Mutations in a nanobody modelled against a Pseudonocardia GntR family protein

The target was a regulatory GntR family protein from Pseudonocardia.

Target sequence: MSSASNGTGERPDLFNALAHPLREQIRNGRFAAGALLPSESELARAAGTKRYSIRKALLLLQNEGLIEPVAGRGWAVVDQAVGRSGLLPRYRQIAEELRDGTVTGLLAPGSALPSETELMAAYGVSRATVRRALVVLESDGLISTYPGKGRYVRHR

Starting nanobody (the binder, numbered sequentially along its chain): QVQLVESGGGSVQAGGSLRLSCAASGQTSSPRPVGWFRQAPGKEREGVAALMWALGIRYYADSVKGRFTVSLDNAKNTVYLQMNSLKPEDTALYYCAAGTRVRFRLPEEEVYDYWGQGTQVTVSA

Backbone model:
Amino acid sequence: MSSASNGTGERPDLFNALAHPLREQIRNGRFAAGALLPSESELARAAGTKRYSIRKALLLLQNEGLIEPVAGRGWAVVDQAVGRSGLLPRYRQIAEELRDGTVTGLLAPGSALPSETELMAAYGVSRATVRRALVVLESDGLISTYPGKGRYVRHR
Amino acid sequence: QVQLVESGGGSVQAGGSLRLSCAASGQTSSPRPVGWFRQAPGKEREGVAALMWALGIRYYADSVKGRFTVSLDNAKNTVYLQMNSLKPEDTALYYCAAGTRVRFRLPEEEVYDYWGQGTQVTVSA
């Protein structure tokens, strides 16, 4: 049972220390989006620690939105989740950047957004990640989707 | 690490043309934004033109719209700035800059991670 902020019965300084090098490798791109991390056993061996401690460190990274479990395969980096900003999922970072494009006018009102394929290439992410970002923009009223024709910046 | 090399600067009379080149070496995938900046004596450096390579999005400062054109040679990872109808006010040290992330605030210097040493453009009246 976890409780907010007040629980100090575990070794949180140890688990943060184990998580720190992994967090940095995610932030600097050494572990790419969608890539599997080394196994828990491999990470424990490399860190000179028990698998239990590595699992706790990985749970911290999961709670930070940096990794997710992949059934039967271990842990994967979420959507190129963490650059320098630290904590938002990759699709939300992309949504914020595209929002900036609409605000600055470089993505002009009434114009077509770049295609899903172009956005995938530009951001280095999966189609699913692009679609999640576009859903955020559409739900915020910034774009409209026209099936078979693409997505367009709404007039404001 | 990306290294940027500008070329094509020089002196020209008003009304003339110059073409600046920015070639990236030490090569990775194409830089996401590439921008041209200039700094005239006694002034702050300003964004002139920029290109988001993968998205085909271009930016031009109002002072150069219709006179300057940014273009791309994909095969050479080289961005060009064609400068036509040059004015004495265009005299400046011109810098190429490149960023590693998709960003839409293209005239802002913090978007760019790598900078060239600059090439001088001088326009005589």

All structures and effects described here were computed, and none was confirmed by experiment.

1. The predicted effect of A54→F and F104→Y on binding was strongly negative. In the starting design, the first baseline, binder A54 in CDR2 rested on target A122. Binder F104 in CDR3 lay against target E97, L98, D100 and G101 on a helix and L106 and L107 in the following loop. The variant could not be placed reliably on the target. Both mutations added bulk at existing contacts, so crowding was a possible cause, though neither could be blamed alone.

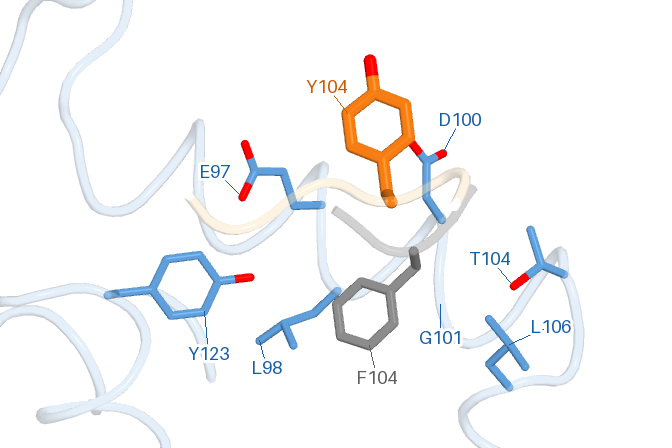
F104→Y laid onto the earlier pose near target E97, L98, D100 and L106, with the old side chain gray, the new one orange and target residues blue. These views use one predicted model apiece and draw its polar contacts as dashes; the text follows the consensus of the predictions, so the two can differ.

2. For R103→K with F104→P, the expected effect on affinity was highly detrimental. Binder R103 had formed a salt bridge with target E97, and no credible complex emerged after the mutations. Lysine kept the positive charge, whereas proline removed the aromatic ring and constrained the CDR3 backbone, making position 104 the likelier source of the loss.

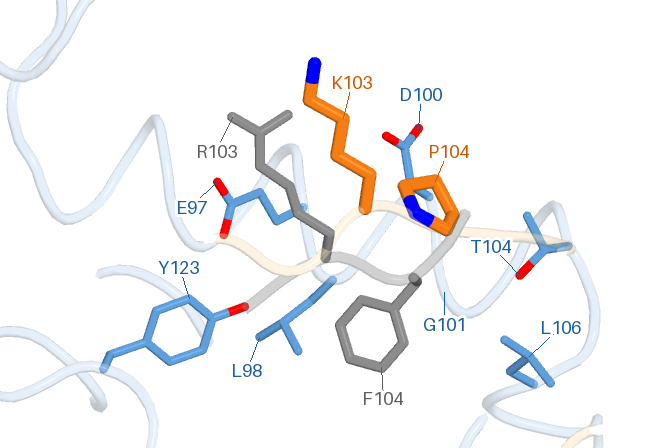
R103→K and F104→P laid onto the earlier pose, with target E97, L98, D100, L106 and Y123.

3. With R101→N and L106→S in CDR3, predicted binding weakened sharply. Binder R101 had no consistent target contact, while binder L106 had packed against the target's own L106. The variant's placement was uncertain. A small, polar serine would be a poor substitute in a leucine-to-leucine contact, although an indirect role for R101 could not be excluded.

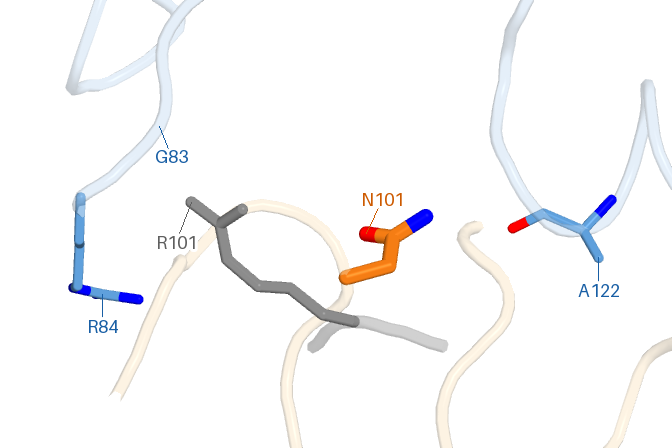
R101→N laid onto the earlier pose, near target G83, R84 and A122.

4. The paired CDR2 mutations W53→I and G56→N helped predicted binding. Neither binder position touched the target consistently before or after, so the contacts did not explain the gain. Removing a bulky ring and replacing a flexible glycine may have altered how the loop presented its neighboring residues. This variant became the baseline.

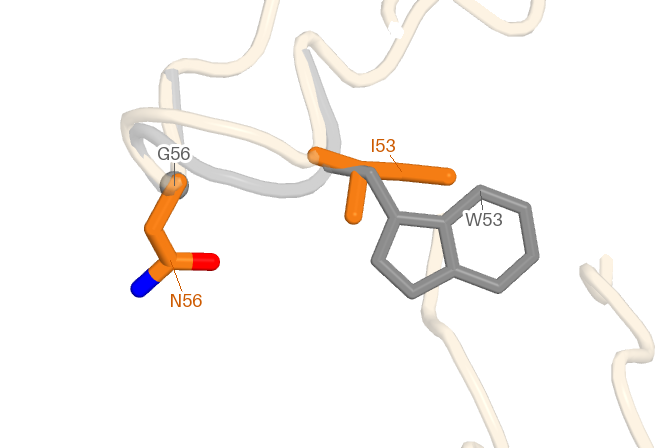
W53→I and G56→N with the old binder laid onto the new pose, and no target residue close enough to be drawn.

5. The variant carrying R32→K and P33→I in CDR1 was predicted to bind more avidly than the baseline. Binder R32, which had hydrogen-bonded to the backbone of target A122 in the starting design, only grazed that residue in the baseline, as did the new lysine. Position 33 remained out of steady contact. The pose shifted, and binder F104 regained its original packing against target L106, suggesting an indirect benefit through better seating of CDR3. Both mutations were carried forward.

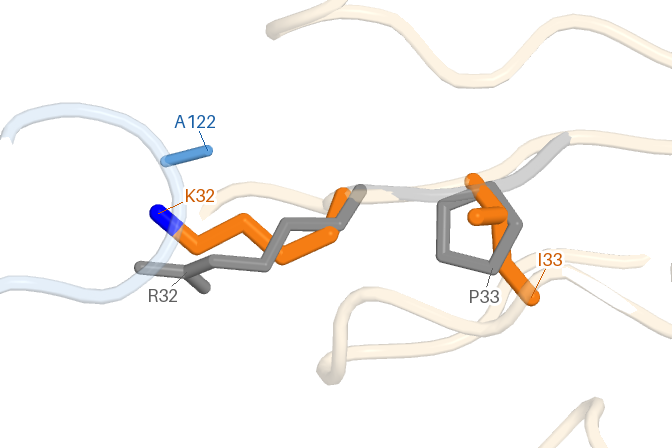
R32→K and P33→I near target A122, with the old binder laid onto the new pose.

6. The computed effect of K32→Y, Y59→V, F104→L and L106→F on binding was severely negative. Binder K32 and Y59 had made only glancing contact with target A122 and L106, respectively, while binder F104 and L106 both packed on target L106. No dependable pose was found. Exchanging phenylalanine and leucine in CDR3 preserved hydrophobicity but altered shape, which may have mattered, though the individual contributions were unresolved.

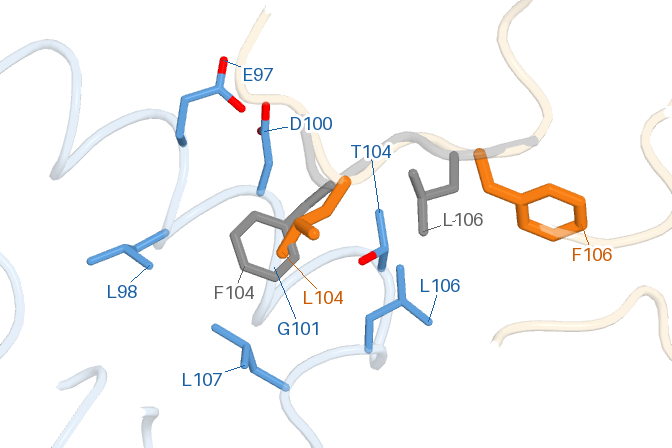
F104→L and L106→F laid onto the earlier pose, with target E97, L98, D100, L106 and L107.

7. For F104→Y with Y114→H, both in CDR3, essentially no effect on affinity was expected. The binder nevertheless adopted a different pose, in which Y104 left the phenylalanine's site and lay against target L88 and E96. Binder position 114 had no stable contact in either form. The similar outcome therefore did not show that the original site accepted a tyrosine hydroxyl, and the baseline was retained.

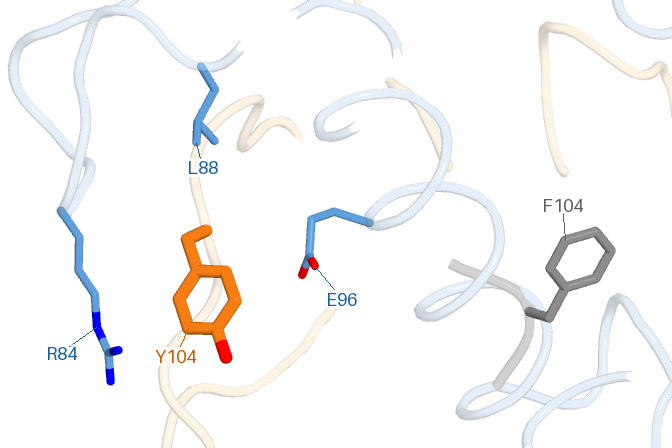
F104→Y with target R84, L88 and E96, the old binder laid onto the new pose.

8. With V102→I and R103→M in CDR3, modelled binding weakened. The pose shifted, but the isoleucine kept the valine's contacts with target A122 and Y123. The methionine lay against target E97 without being able to form the arginine's salt bridge. Loss of that charge pair was the most apparent explanation, although the larger residue at 102 may have contributed.

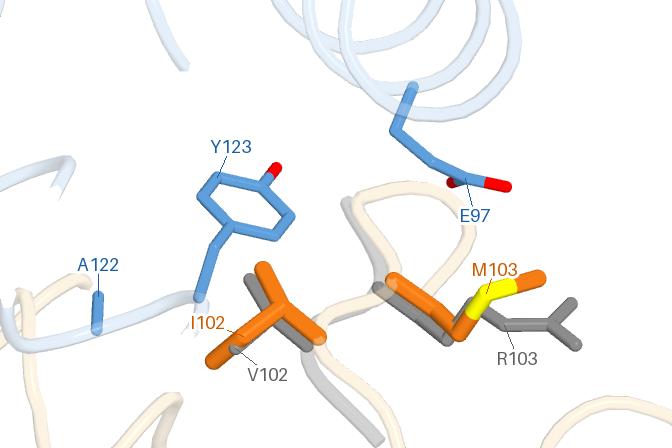
V102→I and R103→M with target E97, A122 and Y123.

9. The combination of L55→H and E110→L hurt predicted binding substantially. Binder L55 in CDR2 had covered target P114 and the helical residues E118 and A122, whereas binder E110 in CDR3 had no lasting target contact. The variant yielded no trustworthy complex. A polar, planar histidine may have fitted poorly on the nonpolar surfaces of proline and alanine, but its effect was not isolated.

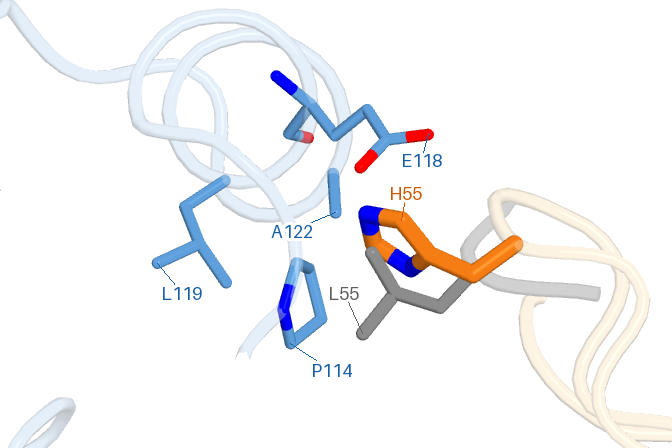
L55→H laid onto the earlier pose, with target P114, E118, L119 and A122.

10. The variant combining P31→I, V34→T, M52→I and R103→K was predicted to bind more tightly than the baseline. Binder positions 31 and 34 in CDR1 and 52 in CDR2 stayed out of regular contact. K103 preserved the salt bridge with target E97 and also packed against it, and as the pose shifted, binder Y59 settled onto target L106. No single mutation could be credited, but the tolerance of lysine supported proline as the problem in variant 2. All four mutations entered the baseline.

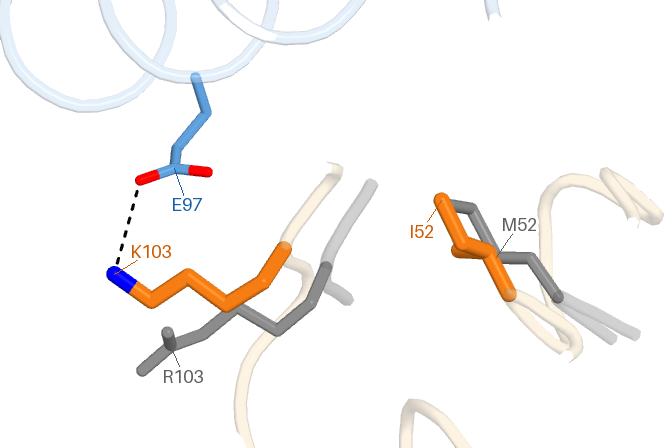
R103→K and M52→I with target E97.

11. The effect of L55→T, V102→D, R105→Y and L106→I on modelled binding was strongly negative. Binder L55 had contacted target P114, E118, L119 and A122, and binder V102 had contacted target A122 and Y123. Binder R105 had packed and formed a salt bridge with target D100, and binder L106 had met target L106. The variant could not be docked with confidence. It shortened a hydrophobic side chain, put a negative charge on a largely nonpolar patch, removed a charge pair and reshaped a leucine contact, any of which might have been costly.

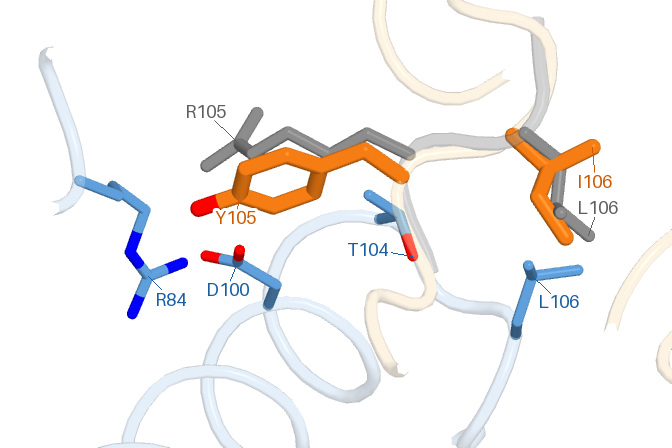
R105→Y and L106→I laid onto the earlier pose, with target R84, D100, T104 and L106.

12. For I57→T with R105→N, the predicted effect on affinity was very detrimental. In CDR2, the isoleucine's packing on target L106 dwindled to a faint contact with threonine. The short, neutral asparagine lost target D100 and only brushed target T104, and binder F104 also lost its contact with D100. The variant thus appeared to loosen both a hydrophobic and an electrostatic anchor.

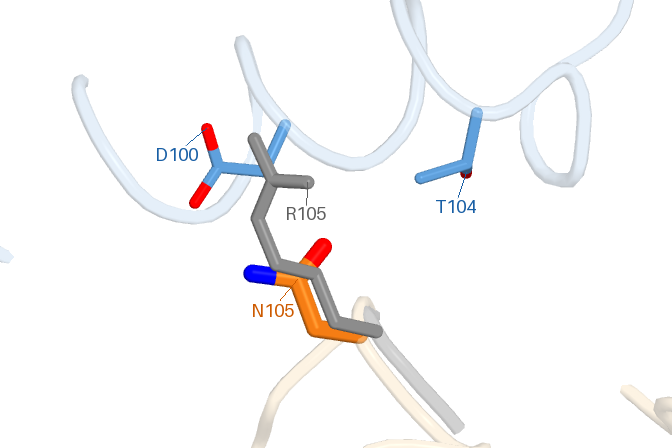
R105→N with target D100 and T104.

13. With Y59→V and K103→Y, computed binding weakened greatly. Binder V59 still reached target L106, but Y103 made no persistent contact, giving up both the packing and the salt bridge with target E97. Binder L106 also separated from target L106. As in variant 8, the loss was consistent with a need for positive charge at 103, though the smaller residue at 59 may have shared responsibility.

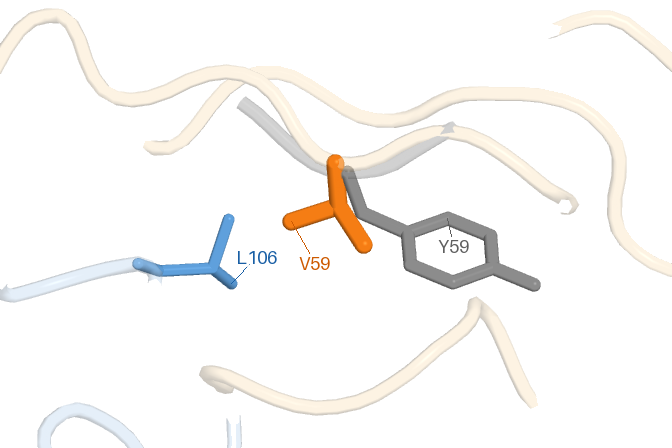
Y59→V beside target L106, with the old binder laid onto the new pose.

14. Together, A54→Y, Y59→W, F104→W and R105→I hurt expected binding badly. Binder Y54 added target A121 to the A122 contact, and W59 remained on target L106. Binder W104 kept the phenylalanine's contacts and gained hydrogen bonds to target Y123 and the backbone of target E97. Binder I105, however, lost target D100 altogether. The added contacts evidently did not compensate for the missing salt bridge, or the larger rings carried costs of their own.

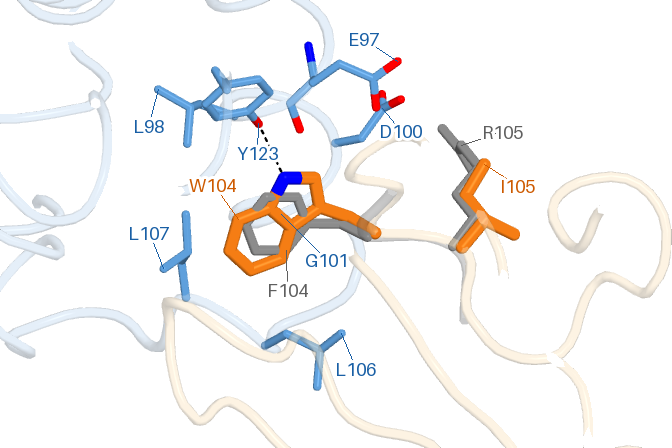
F104→W and R105→I with target E97, L98, D100, L106 and Y123.

15. The variant with Y59→W and R105→L was predicted to bind less avidly than the baseline. The tryptophan maintained the tyrosine's packing on target L106. The leucine still lay against target D100 but offered no charge to pair with it. That remaining contact may explain why the loss was milder than in variants 12 and 14, although the accompanying mutations differed.

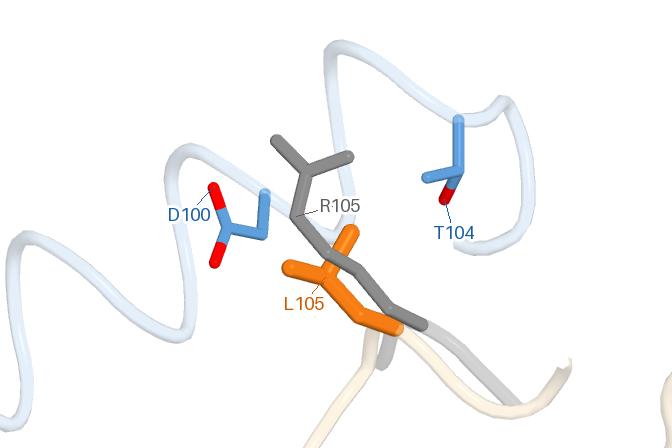
R105→L with target D100 and T104.

16. The predicted effect of L55→H and R105→Y on binding was severely negative. No reliable pose was obtained, so the new contacts were unknown. The mutations replaced the leucine over target P114, E118, L119 and A122 with a polar ring and removed the charge facing target D100. Each had appeared in an earlier unfavorable variant (9 and 11, respectively), but neither was tested alone.

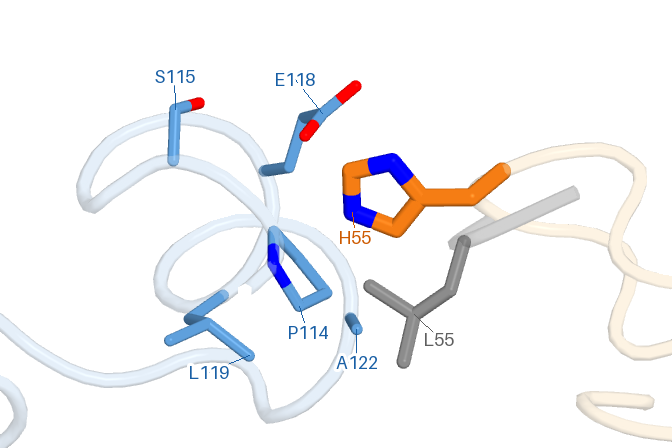
L55→H laid onto the earlier pose, with target P114, S115, E118, L119 and A122.

17. For Y59→F with R105→N, the expected effect on affinity was highly detrimental. The variant found no convincing position on the target. Phenylalanine removed only a hydroxyl from the binder residue resting on target L106, whereas asparagine lacked the length and charge for the salt bridge with target D100. Position 105 was the more probable cause, since every variant that replaced its arginine fared worse than its baseline.

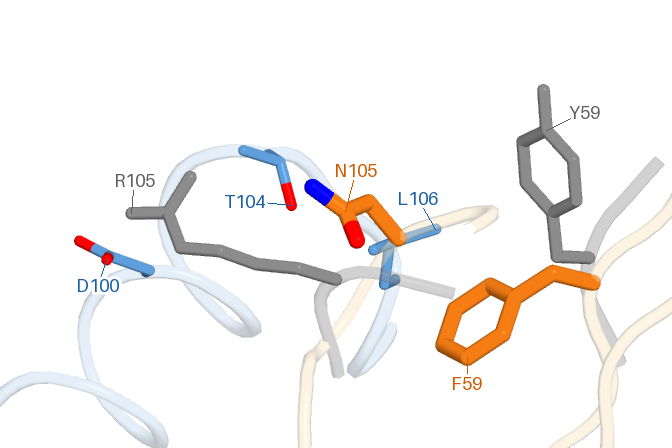
R105→N and Y59→F with target D100, T104 and L106.

The best design overall was variant 10, carrying P31→I, R32→K, P33→I, V34→T, M52→I, W53→I, G56→N and R103→K. It was predicted to bind far better than the starting nanobody, and its modelled interface was of moderate confidence.

Final sequence: QVQLVESGGGSVQAGGSLRLSCAASGQTSSIKITGWFRQAPGKEREGVAALIIALNIRYYADSVKGRFTVSLDNAKNTVYLQMNSLKPEDTALYYCAAGTRVKFRLPEEEVYDYWGQGTQVTVSA

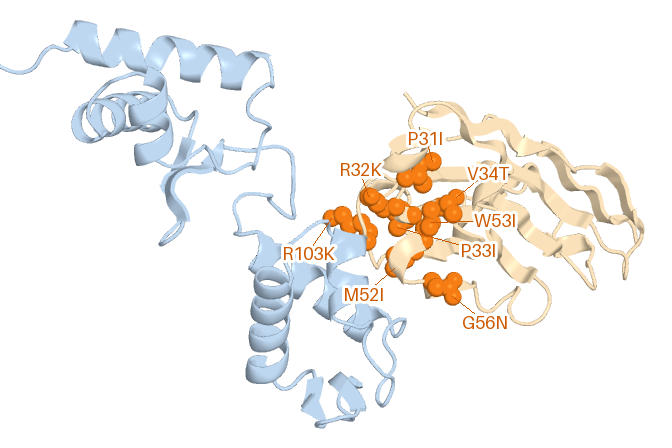
The whole final complex, with the target pale blue, the binder pale orange and side chains that differ from the start shown as orange spheres.

The predictions favored a binder that set a phenylalanine between two positive charges in CDR3. Binder F104 occupied the site formed by target E97, L98, D100, G101, L106 and L107. Lysine or arginine at binder position 103 paired with target E97, and arginine at 105 paired with target D100. Nonpolar packing completed the interface: binder I57, Y59 and L106 gathered on target L106, a small A54 and V102 met target A122, V102 also reached target Y123, and L55 spanned target P114, E118, L119 and A122.

The predictions disfavored neutral residues at binder positions 103 and 105, polar replacements at 55, 57, 102 and 106, and proline at 104. Extra aromatic bulk brought no net gain, even when it added hydrogen bonds. Because mutations always came in groups, these preferences remained inferences. The favorable variants preserved the chemistry of the main contacts and mostly altered CDR1 and CDR2 residues that had little or no direct contact with the target.